Mutating a minibinder against an Enterobacterales prophage protein

The target is a prophage protein from Enterobacterales, or possibly one domain of it: MDEREVTFSLSYEQLLQETEELIKKYDLNKTGEHYAHNYIMARDILSFWHRLALKGKRGPADASIYERIEADWERLDALIRNGSSAA

The starting design is a 90-residue minibinder: SPFDRRADQLARRFKRLKKRYVELSLRLGLAEEASDVVHRLRTKVSGARGALDLADPGDPAARASAVARIEAHVDELERHVERREEEDRQ

Predicted starting complex, target first:
């Protein structure tokens, strides 16, 4: 049996949850001392999640998974733009 | 701010174009390329929006430049849509 690369798995929901939890740990208060850094970090985390979500889908592609990813991207983007508030 | 309003208009245009691009790409069996394009352009637009959000409010040239970057990336997506429409006709 030949050796295969190391693999791992996360469900889409686990990946999304981990991403959201990580973003929420940054202090995104616009008046905070490190706001610019934290804002950039949060946006980079969202971008990386977006890449993984698009690369990780399995089976025949259809519009529904793209719509799901877009809706979740918009929700996370709103968290970043609105700071720590849930609005 | 008028910069925020324009950026919001561009975000809505991006969403419409992305939906059309994905529709065409799936019809043509080009899902892998579509995922790459959507990710790259979303990242570019997001980065330019971040630059707008972080620009000095007293620096209208920097804010206008960020909005122009957003628009350029949305225009790039529109060209991808146009190419897919031509391919779909063939």
């Amino acid at each position: 049996m030949d050796e295969r690369e190391v693999t791992f798995s996360l469900s889409y929901e686990q990946l999304l949850q981990e991403t959201e939890e990580l973003i929420k740990k940054y202090d995104l208060n616009k008046t905070g001392e490190h706001y610019a850094h934290n804002y950039i970090m949060a946006r980079d985390i969202l971008s990386f999640w977006h890449r993984l979500a698009l690369k990780g889908k399995r089976g025949p592609a259809d519009a529904s998974i793209y719509e799901r990813i877009e809706a979740d991207w918009e929700r996370l983007d709103a968290l970043i733009r609105n700071g720590s508030s849930a609005a | 701010s008028p910069f925020d309003r324009r950026a919001d208009q561009l975000a809505r245009r991006f969403k419409r174009l992305k939906k059309r691009y994905v529709e065409l790409s799936l019809r043509l069996g080009l899902a892998e390329e579509a995922s790459d394009v959507v990710h790259r352009l979303r990242t570019k637009v997001s980065g330019a929006r971040g630059a707008l959000d972080l620009a000095d409010p007293g620096d209208p040239a920097a804010r206008a430049s960020a909005v122009a970057r957003i628009e350029a990336h949305v225009d790039e997506l529109e060209r991808h849509v146009e190419r897919r429409e031509e391919e779909d006709r063939q």

The site is mostly helical. At one end, the target's Y66 and the nearby A61, D62 and A63 meet the binder's first helix. The binder's second helix runs past target L54, H50 and S47 to a patch around target Y39. Alongside lie the target's acidic E70 and E74 and its basic R51 and K55.

All structures here are computed models, and every binding outcome is a prediction drawn from them, with nothing measured. Each variant is made from and compared with the incumbent, the best design so far. Mutations always refer to the binder.

The first variant combines L26H, T43I and D53P. In helix 1, L26 rests against target A61, D62, A63 and Y66. In helix 2, T43 hydrogen-bonds to target S47, and D53 engages target Y39 and R81. The prediction flags a possible large loss of affinity. The variant cannot be placed reliably on the target, so its contacts are unknown. A proline within a helix is a natural suspect, but any of the mutations could contribute.

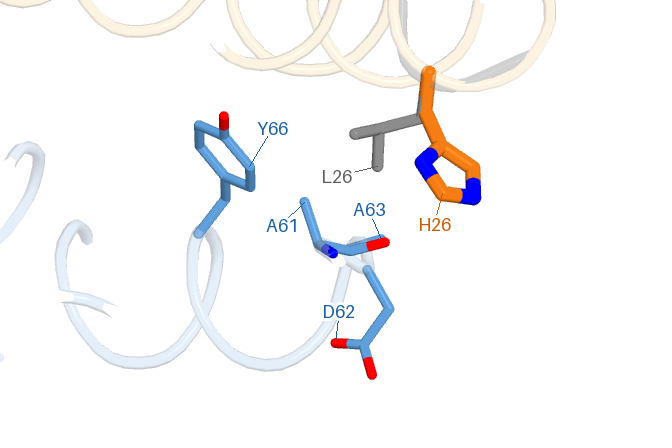
L26H is laid onto the earlier design's pose near target A61, D62, A63 and Y66, with the old side chain gray, the new one orange and target residues blue. Dashes in these pictures mark polar contacts in a single prediction; the text counts only contacts that most of the models share.

H39W replaces a helix 2 histidine that hydrogen-bonds to target H50 and lies against both it and R51. The calculations indicate that this mutation favors complex formation, and the variant becomes the incumbent. Tryptophan keeps both neighbors and hydrogen-bonds to the side chain and backbone of target S47. Elsewhere, binder D36 gains a salt bridge to target R51, while binder D53 loses its bridge to target R81. The larger ring probably covers this surface better while still offering a hydrogen-bond donor.

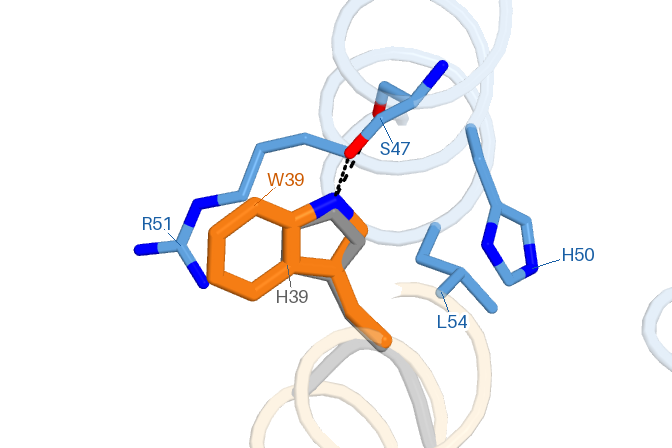
H39W is shown with target S47, H50, R51 and L54.

G50A adds a methyl group in helix 2, where glycine only grazes target Y39 and R43. On this prediction, binding would be stronger, and the mutation is carried forward. Alanine settles against target Y39, although a salt bridge that binder D53 makes to target R43 in the previous model disappears. The added contact may help, as may alanine's greater preference for a helix.

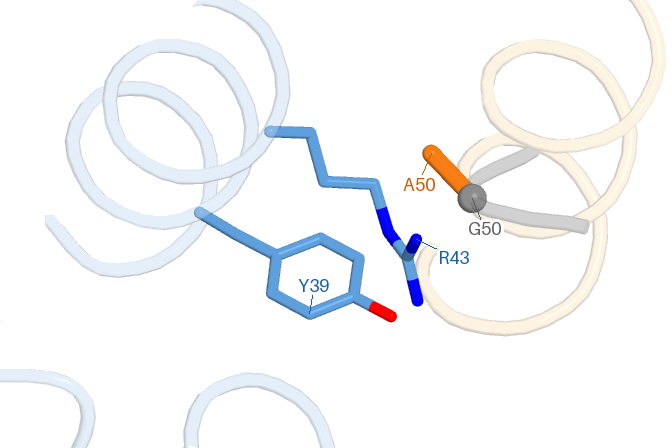
G50A is shown with target Y39 and R43.

L54M alters the helix 2 leucine that nestles among target Y35, A36, Y39 and I40. After this mutation, the predicted affinity is lower, so leucine stays. Methionine retains most of those neighbors but misses target I40, and farther away binder S35 loses touch with the target's own L54. Leucine's branched tip seems to fill this patch better than a slender, flexible chain.

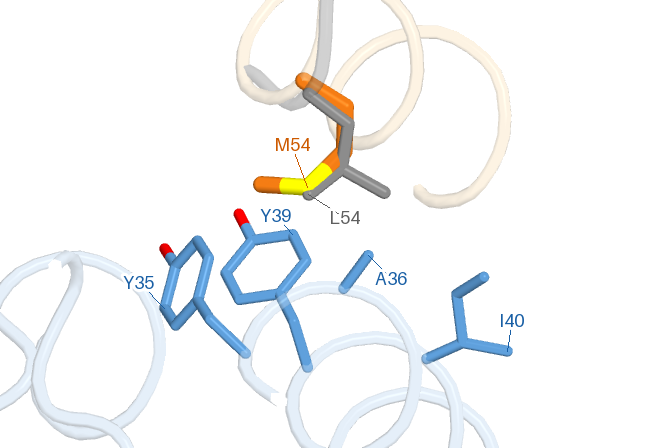
L54M is shown with target Y35, A36, Y39 and I40.

S35M, R42G and T43H all fall in helix 2. In the incumbent, S35 touches target L54 and hydrogen-bonds to target K57 and Y66. Binder R42 lies along target H50 and W73 and pairs with target E70, while binder T43 bonds to target S47. The models flag a possible steep drop in affinity. Histidine preserves the bond to target S47, but methionine gives up serine's hydrogen bonds, and glycine makes no lasting contact. Helix 1 also loses packing against target E70 and Y66. Removing the arginine is a plausible cause, though this variant does not isolate it.

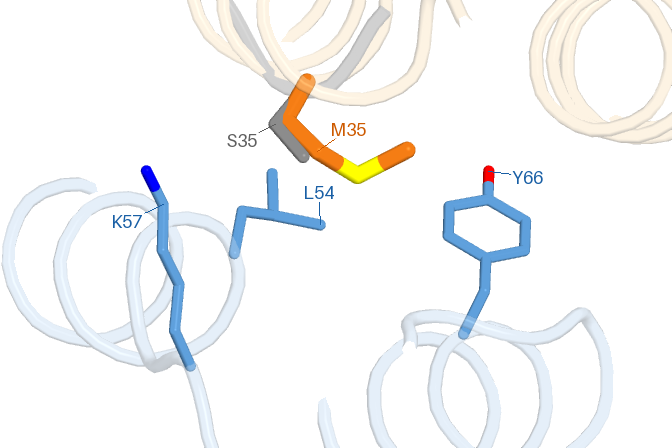
S35M is shown with target L54, K57 and Y66.

R42D changes only that arginine, reversing the charge beside target H50, W73 and E70. By the calculations, it strongly disfavors complex formation. Aspartate still touches target H50, but it loses target W73 and puts a negative charge near target E70, against which binder K15 and K18 no longer pack. Both the reach and the positive charge of arginine appear to matter.

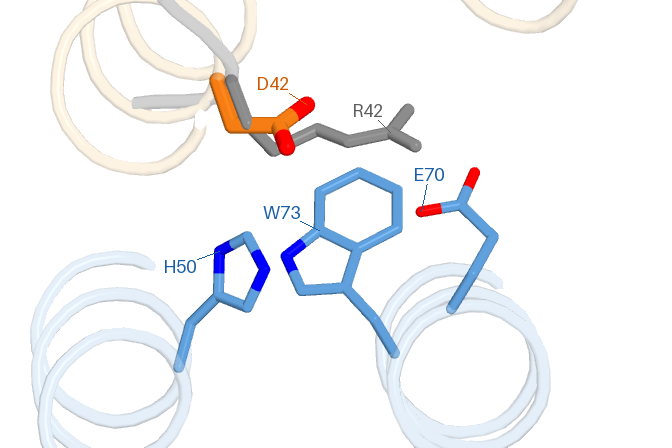
R42D is shown with target H50, E70 and W73.

A31P acts early in helix 2, where the alanine backbone hydrogen-bonds to target Y66. Binding is predicted to be about the same, and the incumbent stands. Proline keeps the backbone bond and adds a contact with target A61. Prolines are often tolerated near the start of a helix, which may explain why this one costs so little.

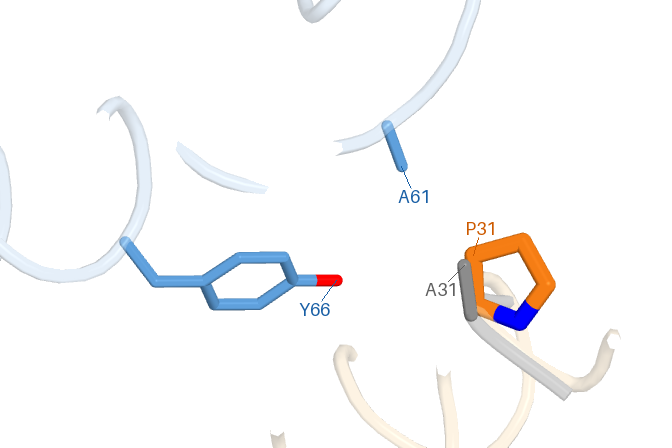
A31P is shown with target A61 and Y66.

The next variant carries K18L, K19R and W39F. In helix 1, K18 forms a salt bridge with target E70, and K19 scarcely reaches target E67. Binder W39 contacts target S47, H50 and R51. After these mutations, the modeled affinity is essentially unchanged, and the set is not adopted. Leucine touches target E70 without the charge pair, arginine bridges to target E67, and phenylalanine keeps the ring contacts but loses the bonds to target S47. Binder R42 also gains a bridge to target E74. Gains and losses may simply cancel.

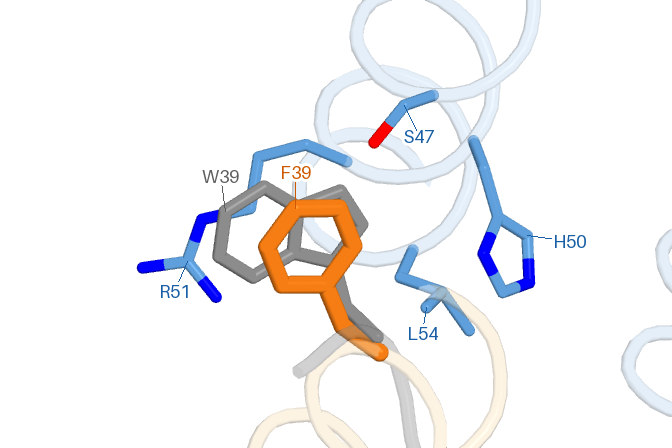
W39F is shown with target S47, H50, R51 and L54.

R42F puts an aromatic ring in place of the arginine that meets target H50, W73 and E70. The prediction flags a possible severe loss of affinity. No dependable model of the complex emerges, so there are no new contacts to explain the result. Taken with R42D, it suggests that hydrophobic bulk is no substitute for a long, positively charged side chain.

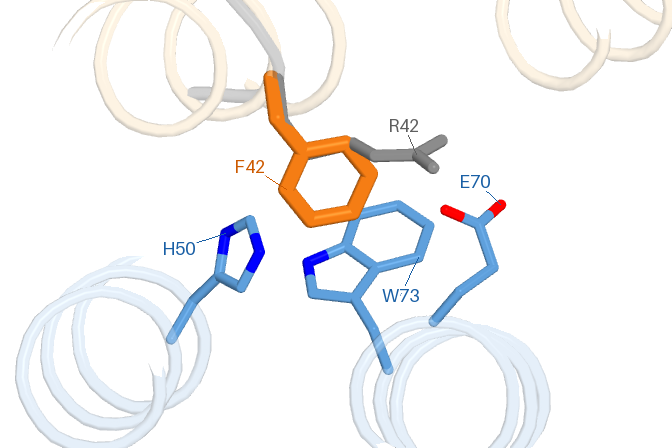
R42F is laid onto the earlier design's pose near target H50, E70 and W73.

K18L now comes with D36E and V38I. Binder K18 pairs with target E70. In helix 2, D36 pairs with target R51, and V38 only brushes target H50 and L54. The calculations indicate that the combination favors the complex, and all three mutations enter the incumbent. Isoleucine reaches target L54 and Y66, glutamate bridges to target R51 and K55, and leucine stays against target E70. Binder R42 gains a bridge to target E74, while binder K15 stops packing against target E70. Better filling of the space at position 38 is an attractive explanation, but V38I is not tested alone.

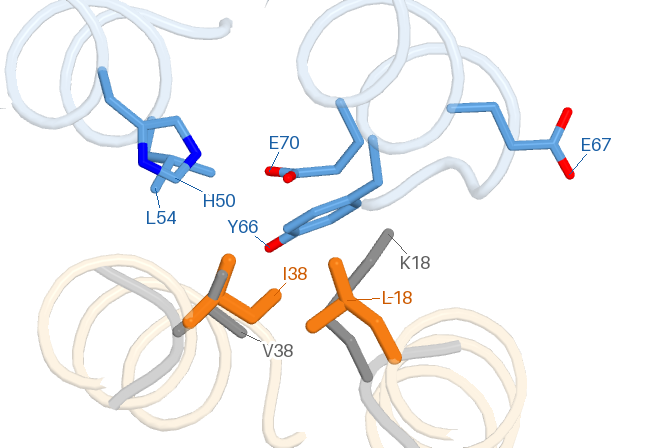
V38I and K18L are shown with target H50, L54, Y66, E67 and E70.

E36D reverses one of those mutations, shortening the glutamate that pairs with target R51 and K55. On this prediction, binding would be much the same, so the incumbent keeps E36. Aspartate holds only the bridge to target K55. The extra charge pair seems to be worth little, which points to V38I, K18L or both as the source of the previous gain.

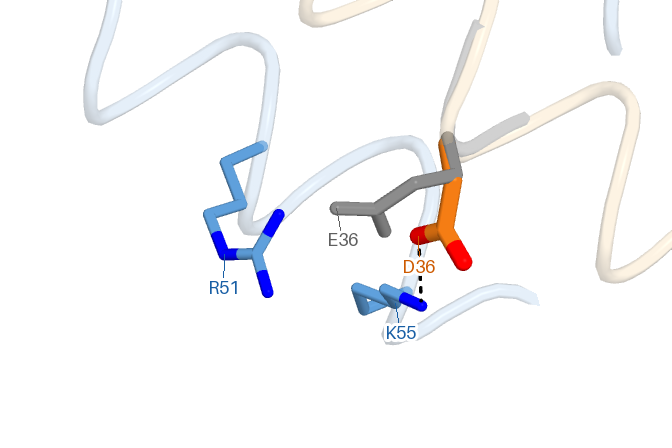
E36D is shown with target R51 and K55.

A50G is another reversal, removing the methyl group that rests on target Y39. Afterward the computed affinity is about the same, and alanine is retained. Glycine once more makes only glancing contact with target Y39 and R43. The contacts do not explain why alanine helps earlier yet is dispensable here. Its value may depend on the rest of the interface.

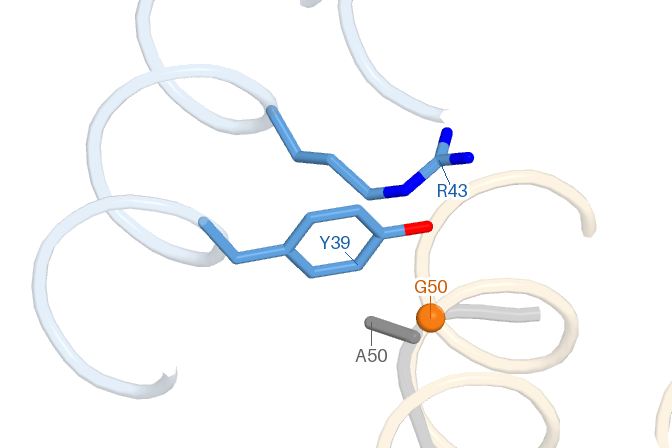
A50G is shown with target Y39 and R43.

L26W, W39Y and L54I span the site. Binder L26 meets target A61 through A63 and Y66, binder W39 meets target S47, H50 and R51, and binder L54 sits in the patch around target Y39. The models flag a possible loss of affinity. The new tryptophan bonds to the backbone of target A61 but leaves target A63 and Y66. Tyrosine loses the bond to the backbone of target S47, and isoleucine loses target Y35. Each replacement gives something up, so the cost cannot be assigned to any one.

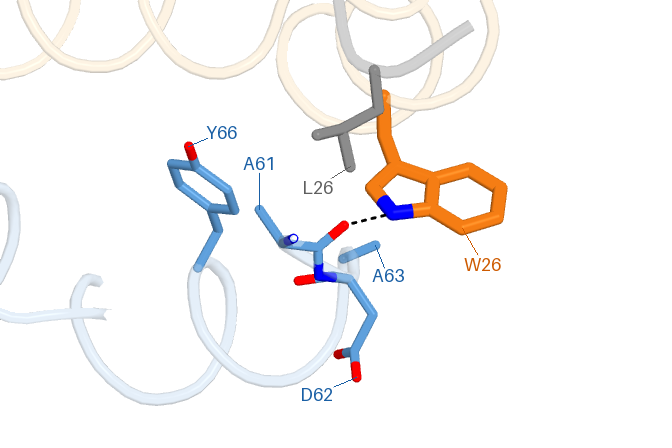
L26W is shown with target A61, D62, A63 and Y66.

L26Y changes only the leucine beside target A61, D62, A63 and Y66. According to the calculations, it disfavors complex formation. Tyrosine keeps all those neighbors and even adds a hydrogen bond to the backbone of target D62, so the contacts do not account for the result. Perhaps the larger, more rigid ring fits less comfortably.

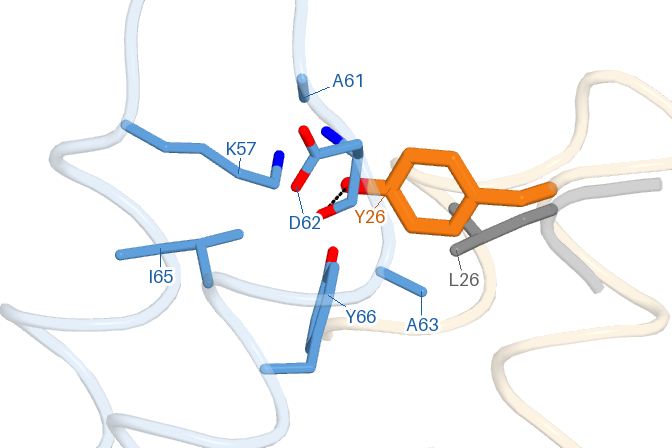
L26Y is shown with target K57, A61, D62, A63, I65 and Y66.

S35V, A50I and L54F each enlarge a helix 2 side chain. Binder S35 bonds to target K57 and Y66, binder A50 touches target Y39, and binder L54 contacts target Y35, A36, Y39 and I40. On this prediction, binding would be much weaker. Valine cannot make serine's hydrogen bonds, isoleucine adds contact with target R43, and phenylalanine misses target I40. The links from binder A31 to target Y66 and from binder R42 to target E74 also disappear. The added bulk may shift the helix away from its earlier fit.

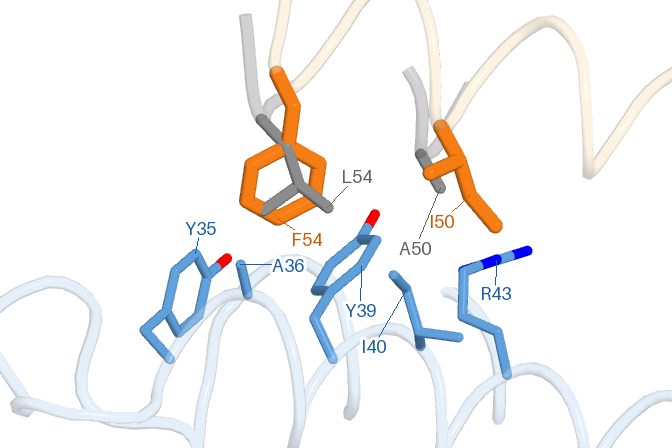
L54F and A50I are shown with target Y35, A36, Y39, I40 and R43.

S35D, W39H and R42Q replace the serine bonded to target K57 and Y66, the tryptophan bonded to target S47, and the arginine paired with target E70 and E74. After these mutations, the expected affinity is lower. Aspartate forms a salt bridge with target K57 and still bonds to target Y66, although binder A31 no longer does. Histidine bonds to target H50 in place of S47. Glutamine stays against target H50 and W73 but makes no salt bridges. The earlier single mutations make positions 39 and 42 the likelier causes, leaving the effect of S35D unresolved.

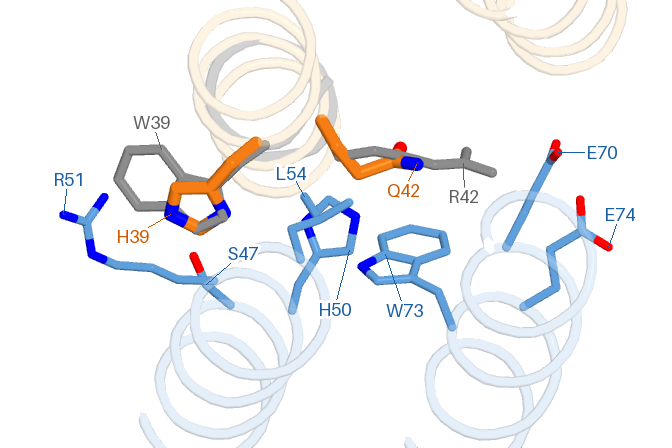
W39H and R42Q are shown with target S47, H50, R51, E70, W73 and E74.

V22R, L26R and S46W alter two helix 1 residues that lean on target Y66 and a helix 2 serine that bonds to target R43. The prediction flags a possible large fall in affinity. Binder R22 keeps its contact with target Y66 and pairs with target E70, and the tryptophan lies against target R43 and S47. Binder R26, however, hardly reaches the target, and binder A31 and S35 lose their hydrogen bonds to it. Disruption around target Y66 is a reasonable reading, though S46W may also contribute.

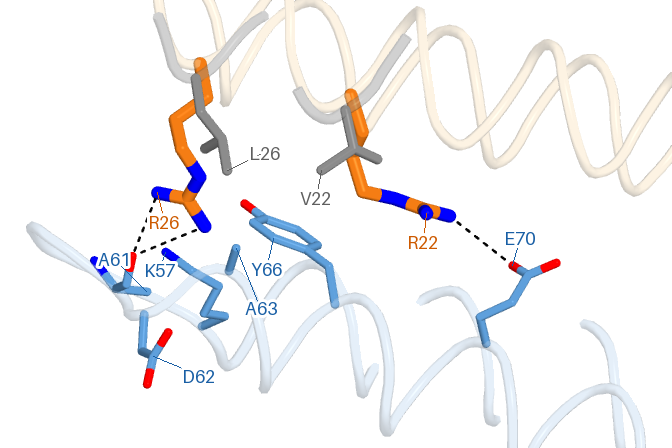
L26R and V22R are shown with target K57, A61, D62, A63, Y66 and E70.

The best design overall carries K18L, D36E, V38I, H39W and G50A, and is predicted to bind far better than the start: SPFDRRADQLARRFKRLLKRYVELSLRLGLAEEASEVIWRLRTKVSGARAALDLADPGDPAARASAVARIEAHVDELERHVERREEEDRQ

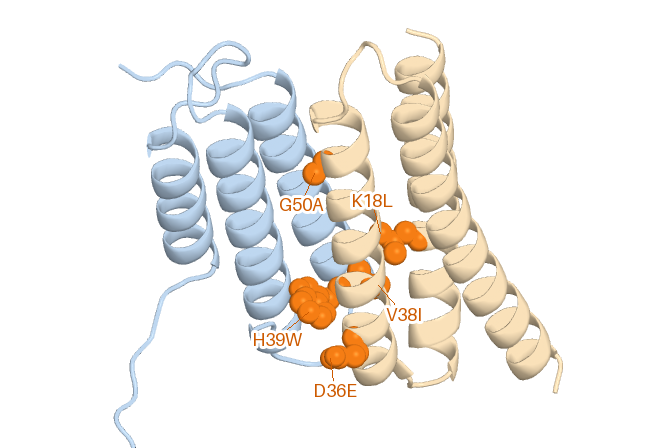
The whole final complex is shown with the target pale blue, the binder pale orange and the side chains that differ from the start as orange spheres.

Against this target, the predictions favor an interface carried mainly by helix 2 of the binder. The clearest preferences are arginine at 42, lying along target H50 and W73 and pairing with target E70 and E74, and tryptophan at 39, covering target H50 and R51 while bonding to target S47. Phenylalanine at 39 is tolerated in one combination. Leucine is favored at both ends, at binder position 26 beside target A61 through A63 and Y66, and at binder position 54 beside target Y39 and I40.

With less certainty, because the evidence comes from combined mutations, the models favor isoleucine at 38 and a small hydrogen-bonding residue at 35, and they accept leucine at 18. They allow either acidic residue at 36, alanine or proline at 31, and alanine or, in the final background, glycine at 50. They argue against an acidic or aromatic residue at 42, methionine at 54 and tyrosine at 26, and against combinations that break the hydrogen bonds to target Y66.